Scientist: How does the starting design, a 66-residue minibinder, sit on this bacterial pyruvate/ketoisovalerate oxidoreductase catalytic domain-containing protein?

Target: MKEIRFHGRGGQGVVMGAEMLAYAFVLEGKYASSFPTFGAERRGAPVAAFLRFDEKPIRETHQIYEPDCIMVLDPFIGRSQAIFNGLKGDGVAVINTPKQTLESWPQGLNVLGLVDATALALDEIGRAIVNTCMLGVIAKVTGWVTLESVISSLDMNFDGKLLKKNENLVKRGYESVTISVKE

Starting design: MTDEEIEEAIEKIKQLIYHSLDPEKMLKKVYRYVKKNIEDPEQRERFLKELSDLAKEMGLKIDLDQ

Predicted starting complex, target first:
């Protein structure tokens, strides 16, 4: 079983992103579950969401305190060391940031993906909604799910022109991420 | 797909829906996806029927076929 924790703010599509990613795992024949903390997103407030996937049915329903991977959608929240709390050894982080490096590598972090998903989202869809971009990023960095399955999952929430723009945004995240591995 | 493969896929879909914050909303999203994307008519109708049956089992007041 792998556990993913998402960090963002209300209005950034944190919960929707976790739902689409969980569905992408189901499309690849895995069991998956996703849920937010503290109910629905509120604009501007910190939001976390959780995802589990496995080859076997998932019994866990509690919050994820020791994630295998974190995804950080909000660049300001990404400046806090608290986002790394409980990150397992060989941990993965994918972070939306204009920065090219972390100031320091937290304990447990093994693989880091950095992308300016905000800039990509503004360019592609005209809005700073980064959730679909970050799905492409996590697919590239982890290899746990295919780009094709992530793109297929978008049909849950989008159609028409907006679907095409979000498909492009997923691809751009996948192609644009800078990957660093701990030496 | 075999009958066993379809049953396994349905179980994975059920877990996803059941564990979501809003099972009714998630079920509607999956139902829409199946209608749009499952090309084989027999398999599509099988999945749509299972989703309709799941809605009834959960006591949800949604009508996916109206």
């Amino acid at each position: 079983m792998k556990e993913i924790r998402f960090h963002g703010r209300g209005g950034q599509g944190v919960v929707m992103g976790a739902e689409m990613l969980a569905y992408a795992f189901v499309l690849e024949g895995k069991y998956a579950s996703s849920f937010p903390t503290f109910g629905a997103e509120r604009r501007g407030a910190p939001v976390a969401a959780f995802l589990r996937f496995d080859e076997k049915p998932i019994r866990e329903t509690h919050q994820i305190y020791e994630p295998d991977c974190i995804m950080v959608l909000d660049p300001f929240i990404g400046r806090s060391q608290a986002i790394f709390n409980g990150l397992k050894g060989d941990g993965v982080a994918v972070i939306n940031t204009p920065k090219q490096t972390l100031e320091s590598w937290p304990q447990g972090l093994n693989v880091l993906g950095l992308v300016d998903a905000t800039a990509l989202a503004l360019d592609e869809i005209g809005r700073a909604i980064v959730n679909t971009c970050m799905l492409g990023v996590i697919a590239k960095v982890t290899g746990w799910v295919t780009l094709e399955s992530v793109i297929s999952s978008l049909d849950m929430n989008f159609d028409g022109k907006l679907l095409k723009k979000n498909e492009n945004l997923v691809k751009r995240g996948y192609e644009s991420v800078t990957i660093s591995v701990k030496e | 797909m075999t009958d066993e493969e379809i049953e396994e896929a349905i179980e994975k879909i059920k877990q996803l829906i059941y564990h979501s914050l809003d099972p009714e909303k998630m079920l509607k999203k999956v139902y829409r996806y199946v209608k749009k994307n499952i090309e084989d008519p027999e398999q599509r109708e099988r999945f749509l029927k299972e989703l309709s049956d799941l809605a009834k089992e959960m006591g949800l007041k949604i009508d996916l076929d109206q």

Colleague: Its first helix lies against the target's Tyr23, Val26 and Tyr31, a loop reaches target Pro36, and its second helix runs past target Glu19, Tyr23, Asp155 and Met156. All structures and binding effects here are computed rather than measured, and may be mistaken.

Scientist: The first variant has V30A, K36L and N37Q. Binder Val30 rests on target Tyr23, while binder Lys36 salt-bridges and Asn37 hydrogen-bonds to target Asp155. What happens?

Colleague: A large predicted loss, so the starting design remains the incumbent, the best so far. No reliable pose emerges. Reduced nonpolar contact and lost polar pairing could both contribute.

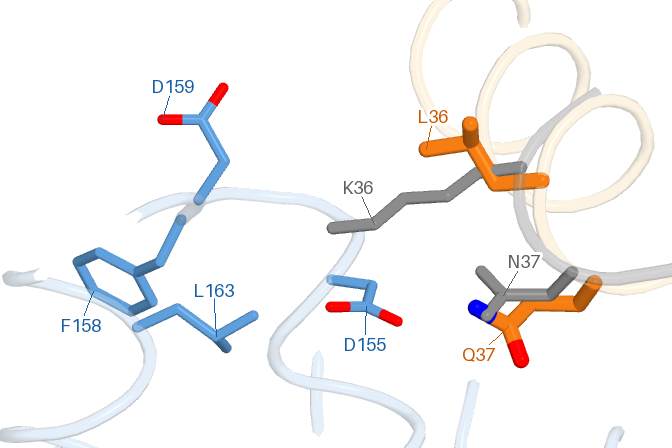
K36L and N37Q overlaid on the earlier pose near target Asp155 and Asp159, with old side chains gray, new ones orange and target residues blue. Each close-up shows one of several predicted models, with close polar atoms joined by dashes; some don't hold up in repeat predictions, and the text doesn't count them.

Scientist: What about L21Y, where the binder's loop leucine touches target Pro36?

Colleague: It is predicted to improve binding and becomes the incumbent. Tyrosine keeps that contact, and its ring may fit better against proline, although contacts with target Ala22 and Ser33 fade elsewhere.

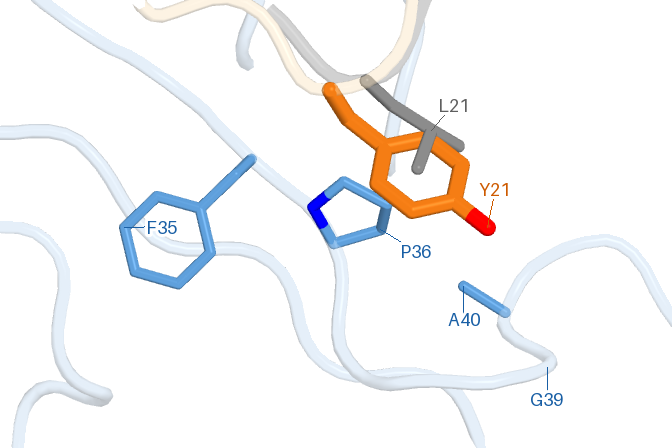
L21Y beside target Phe35 and Pro36.

Scientist: And V30N with K36A, replacing the valine on target Tyr23 and the lysine paired with target Asp155?

Colleague: This variant is expected to be a much weaker binder, and the incumbent stays. Its placement is uncertain. Asparagine may suit the aromatic surface poorly, and alanine cannot form a salt bridge, but their effects are not separated.

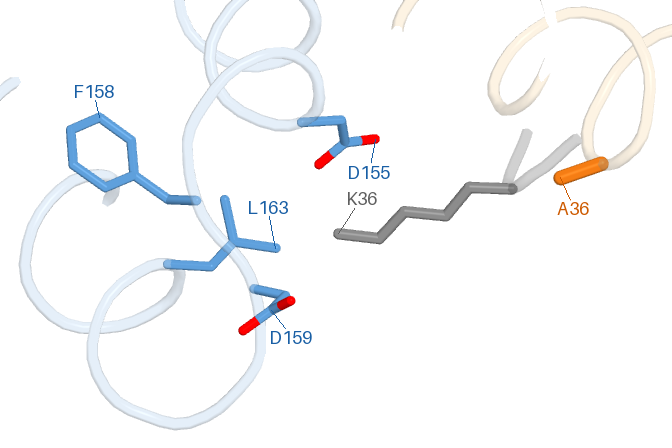
K36A near target Asp155, Phe158 and Asp159.

Scientist: Binder Leu16 nestles against target Tyr23 and Val26. How does L16W fare?

Colleague: It is predicted to impair binding severely and is dropped. Tryptophan keeps both partners and also reaches target Ala22 and Met156, while binder Lys12 leaves target Lys30. Perhaps the bulky ring strains the fit: touching more residues need not help.

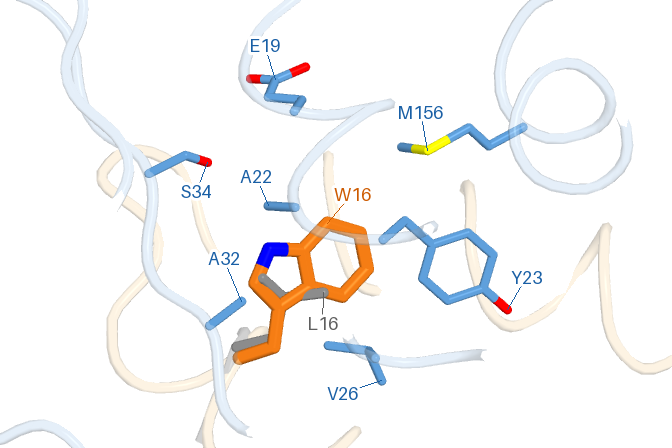
L16W among target Ala22, Tyr23, Val26 and Met156.

Scientist: Take I13L and V30L. Binder Ile13 only grazes target Val26, and Val30 meets target Tyr23.

Colleague: Predicted binding is about the same, so the incumbent holds. Both leucines contact target Tyr23, while binder Leu16 loses target Val26. These positions seem to tolerate similar nonpolar side chains.

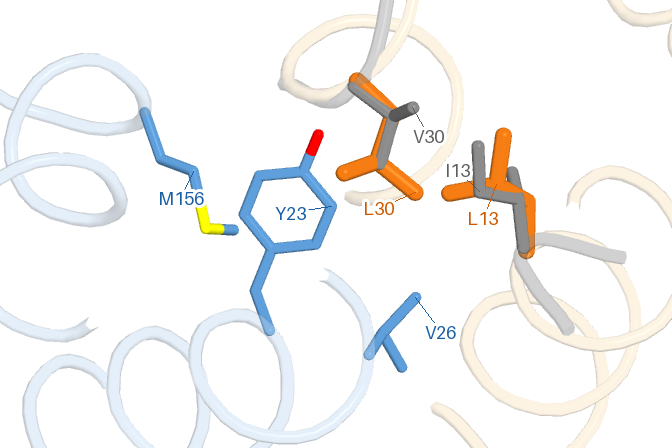
V30L and I13L around target Tyr23 and Val26.

Scientist: What of L16Q, S20Y and Y21R? The leucine contacts target Tyr23 and Val26, the serine brushes target Ser34, and the tyrosine lies on target Pro36.

Colleague: The variant is predicted to bind far more weakly and is set aside. It has no dependable pose, though making nonpolar contact sites polar or charged is a plausible cause.

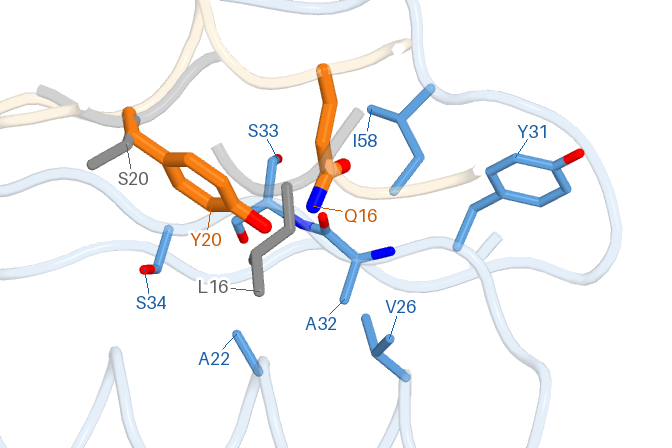
L16Q and S20Y overlaid on the earlier pose near target Ala22, Val26 and Ser34.

Scientist: Next are Q15F and H19N in the first helix. Binder Gln15 touches target Tyr31, and His19 just skims target Ser34 and Ile58.

Colleague: Together they give a predicted gain, and both carry forward. Binder Phe15 contacts target Tyr31, Ala32, Pro57 and Ile58, while Asn19 has no lasting partner. Covering that largely nonpolar patch probably helps, though neither substitution appears alone.

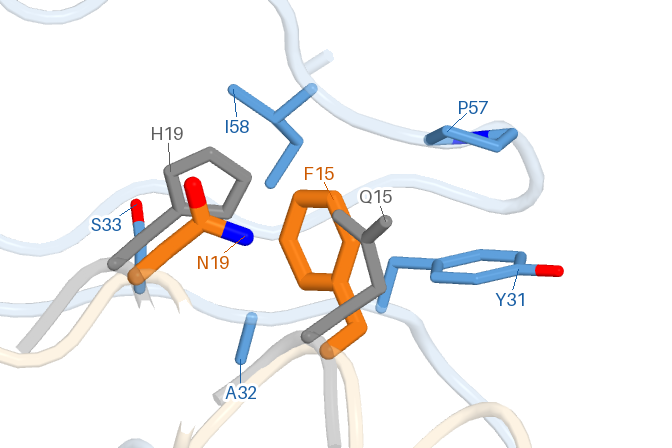
Q15F and H19N near target Tyr31, Pro57 and Ile58.

Scientist: How about K29G, Y33W and F47Y? Binder Lys29 salt-bridges target Glu19, touches Met156 and hydrogen-bonds to Asn157. Binder Tyr33 meets target Tyr23, Leu27, Ser152 and Asp155. Phe47, in the binder's third helix, has no regular target contact.

Colleague: This variant is predicted to bind more tightly and becomes the incumbent. Binder Trp33 lies against target Tyr23 and Leu27 and hydrogen-bonds to Ser152, including its backbone. Binder Gly29 hardly reaches the target and Tyr47 stays clear, but Lys25 now pairs with target Glu19. Tryptophan's broad ring and NH donor may explain the gain, though the credit belongs to the set.

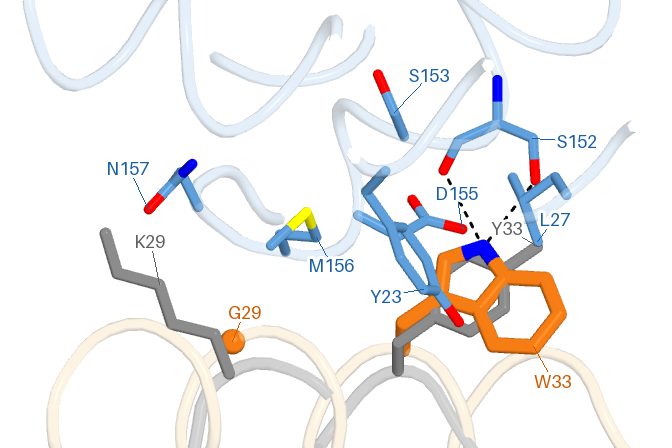
Y33W and K29G near target Tyr23, Leu27, Ser152 and Met156.

Scientist: Consider Y21R and V30T. Binder Tyr21 now touches target Phe35, Pro36 and Phe38, and Val30 still meets target Tyr23.

Colleague: The predicted loss is large, and neither is kept. Arginine contacts both phenylalanines and hydrogen-bonds to the proline's backbone, while threonine touches and hydrogen-bonds to target Tyr23. Those bonds may not repay the cost of removing polar groups from water.

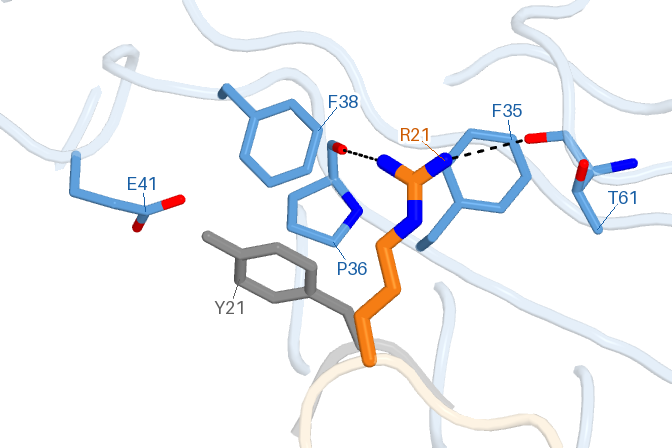
Y21R beside target Phe35, Pro36 and Phe38.

Scientist: And K12S with I13K? Binder Lys12 stretches along target Gly29, Lys30 and Tyr31, hydrogen-bonding to the glycine's backbone. Binder Ile13 now rests on target Tyr23.

Colleague: They are predicted to impair binding, so the incumbent stays. Serine retains only target Tyr31, and the new lysine still meets target Tyr23. Shorter reach at binder position 12 or charge at 13 could be responsible.

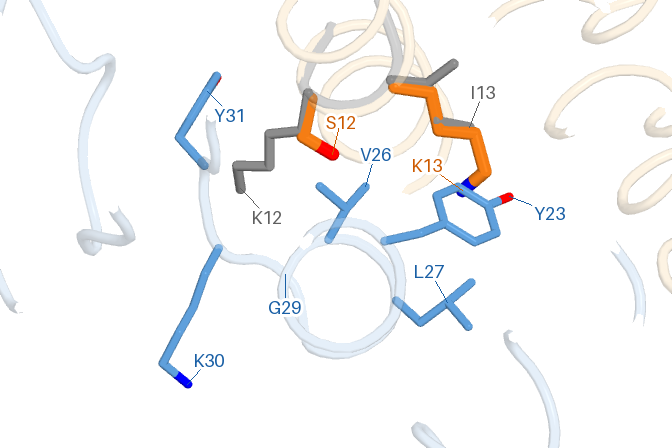
K12S and I13K near target Tyr23, Gly29 and Tyr31.

Scientist: What do S20A, K25R and S52R do? Binder Ser20 brushes target Ser34, Lys25 lies against target Glu19 in a salt bridge, and Ser52 is off the interface in the third helix.

Colleague: Predicted binding hardly moves, and none is adopted. Alanine's contact stays marginal, arginine preserves the salt bridge, and position 52 remains unengaged. Binder Arg32 gains a bridge to target Asp159 without evident benefit.

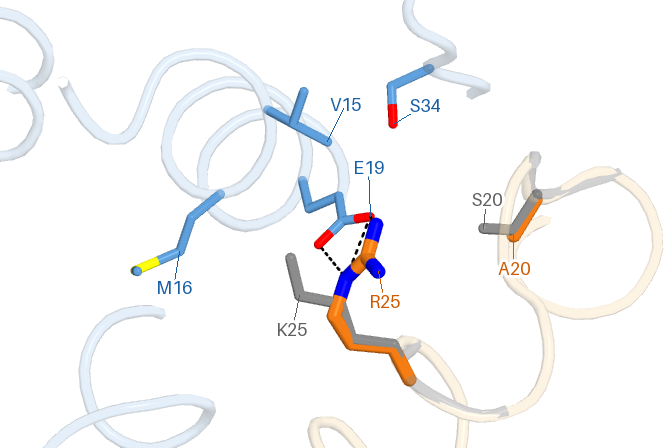
K25R and S20A near target Glu19 and Ser34.

Scientist: And K25R alone, at that lysine paired with target Glu19?

Colleague: No real change is predicted, so lysine stays. The same salt bridges form, suggesting that either positive side chain serves here.

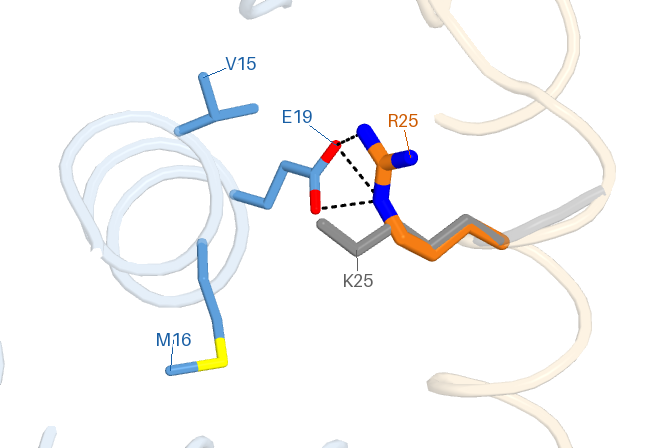
K25R near target Val15, Met16 and Glu19.

Scientist: Then E42K and S52R in the third helix, with D65E in the tail? None of the original residues consistently touches the target.

Colleague: The variant is expected to bind about as well as the incumbent, which remains. The replacements also stay off the interface. Binder Arg32 again pairs with target Asp159, for no obvious reason.

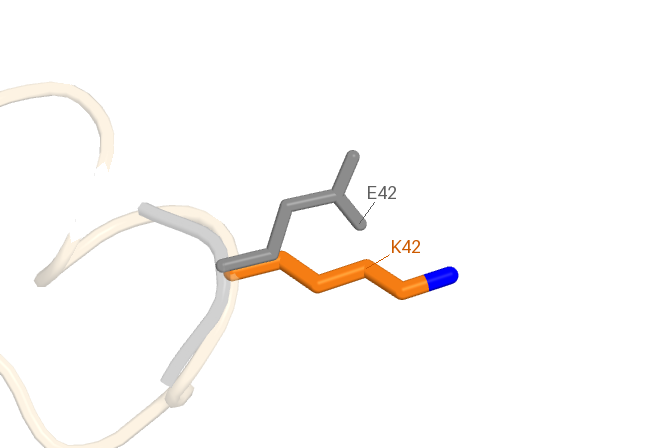
E42K, with no target residue close enough to draw.

Scientist: What about I13L, R32A and W33F? Binder Ile13 touches target Tyr23, Arg32 touches target Met156, and Trp33 covers target Tyr23 and Leu27 while hydrogen-bonding to Ser152.

Colleague: This is expected to be a weaker binder and is not kept. Leucine reaches target Tyr23 and Val26, alanine loses contact, and phenylalanine keeps the packing without the hydrogen bonds. Binder Lys36 also loses a salt bridge with target Asp159. Since I13L seemed tolerated earlier, the other substitutions are likelier causes.

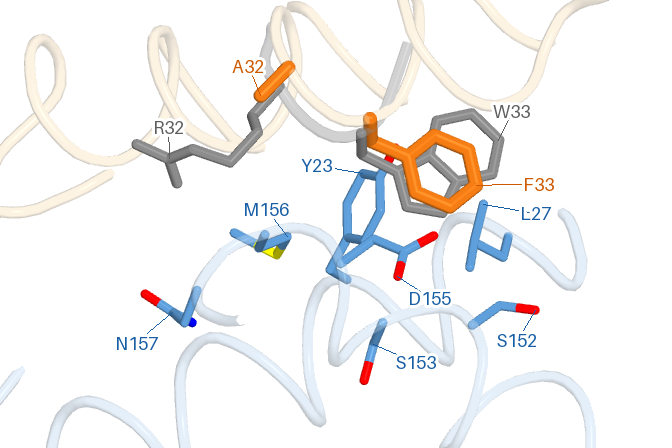
W33F and R32A near target Tyr23, Leu27, Ser152 and Met156.

Scientist: And E4K, early in the first helix, where the glutamate has no persistent target partner?

Colleague: Predicted binding is essentially unchanged, and the incumbent stands. Lysine finds no partner either, which probably explains why reversing the charge matters little.

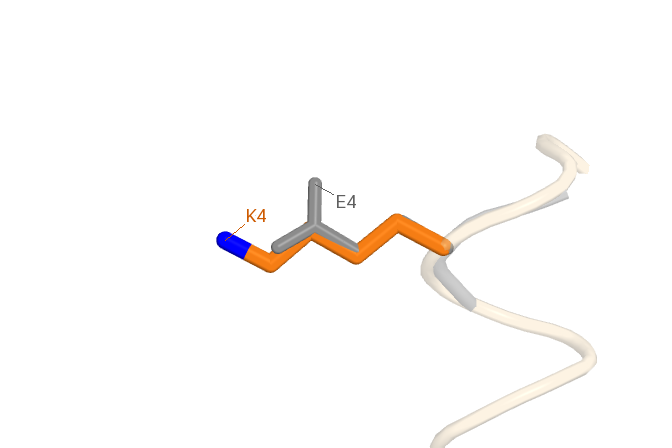
E4K, with no target residue near enough to show.

Scientist: Which design is best overall?

Colleague: The one carrying Q15F, H19N, L21Y, K29G, Y33W and F47Y. It is predicted to bind far more tightly than the start, with a confidently modelled interface.

Final design: MTDEEIEEAIEKIKFLIYNSYDPEKMLKGVYRWVKKNIEDPEQRERYLKELSDLAKEMGLKIDLDQ

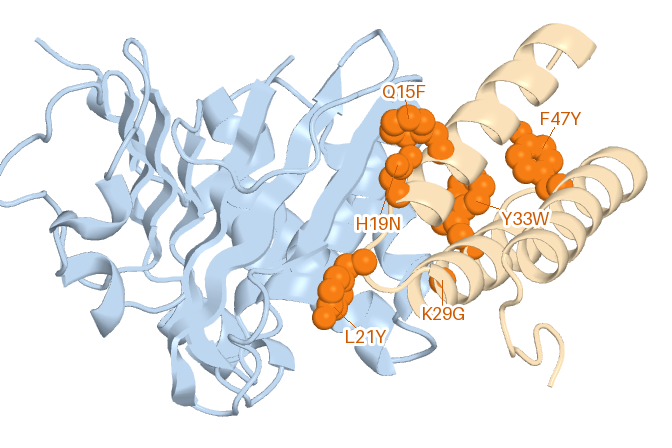
The final complex, with the target pale blue, the binder pale orange and side chains that differ from the start as orange spheres.

Scientist: So what does this target want from a binder?

Colleague: The predictions favor aromatic rings around a compact nonpolar center. Binder Phe15 covers target Tyr31, Pro57 and Ile58; Tyr21 covers target Phe35, Pro36 and Phe38; and Trp33 covers target Tyr23 and Leu27 while hydrogen-bonding to Ser152. Of these, only the tyrosine's gain is isolated. In the center, binder positions 16 and 30 favor medium-sized aliphatic side chains against target Tyr23.

At the edges, the predictions favor keeping binder Lys12 along target Gly29 to Tyr31, a positive residue at 25 for target Glu19, Arg32 on target Met156, and Lys36 and Asn37 by target Asp155 and Asp159, though this rests mostly on combined substitutions. They argue against tryptophan at binder position 16 and, less directly, against glutamine there, lysine at 13, arginine at 21, phenylalanine at 33, and alanine or polar residues at 30. Changing charges away from the interface brings no predicted gain.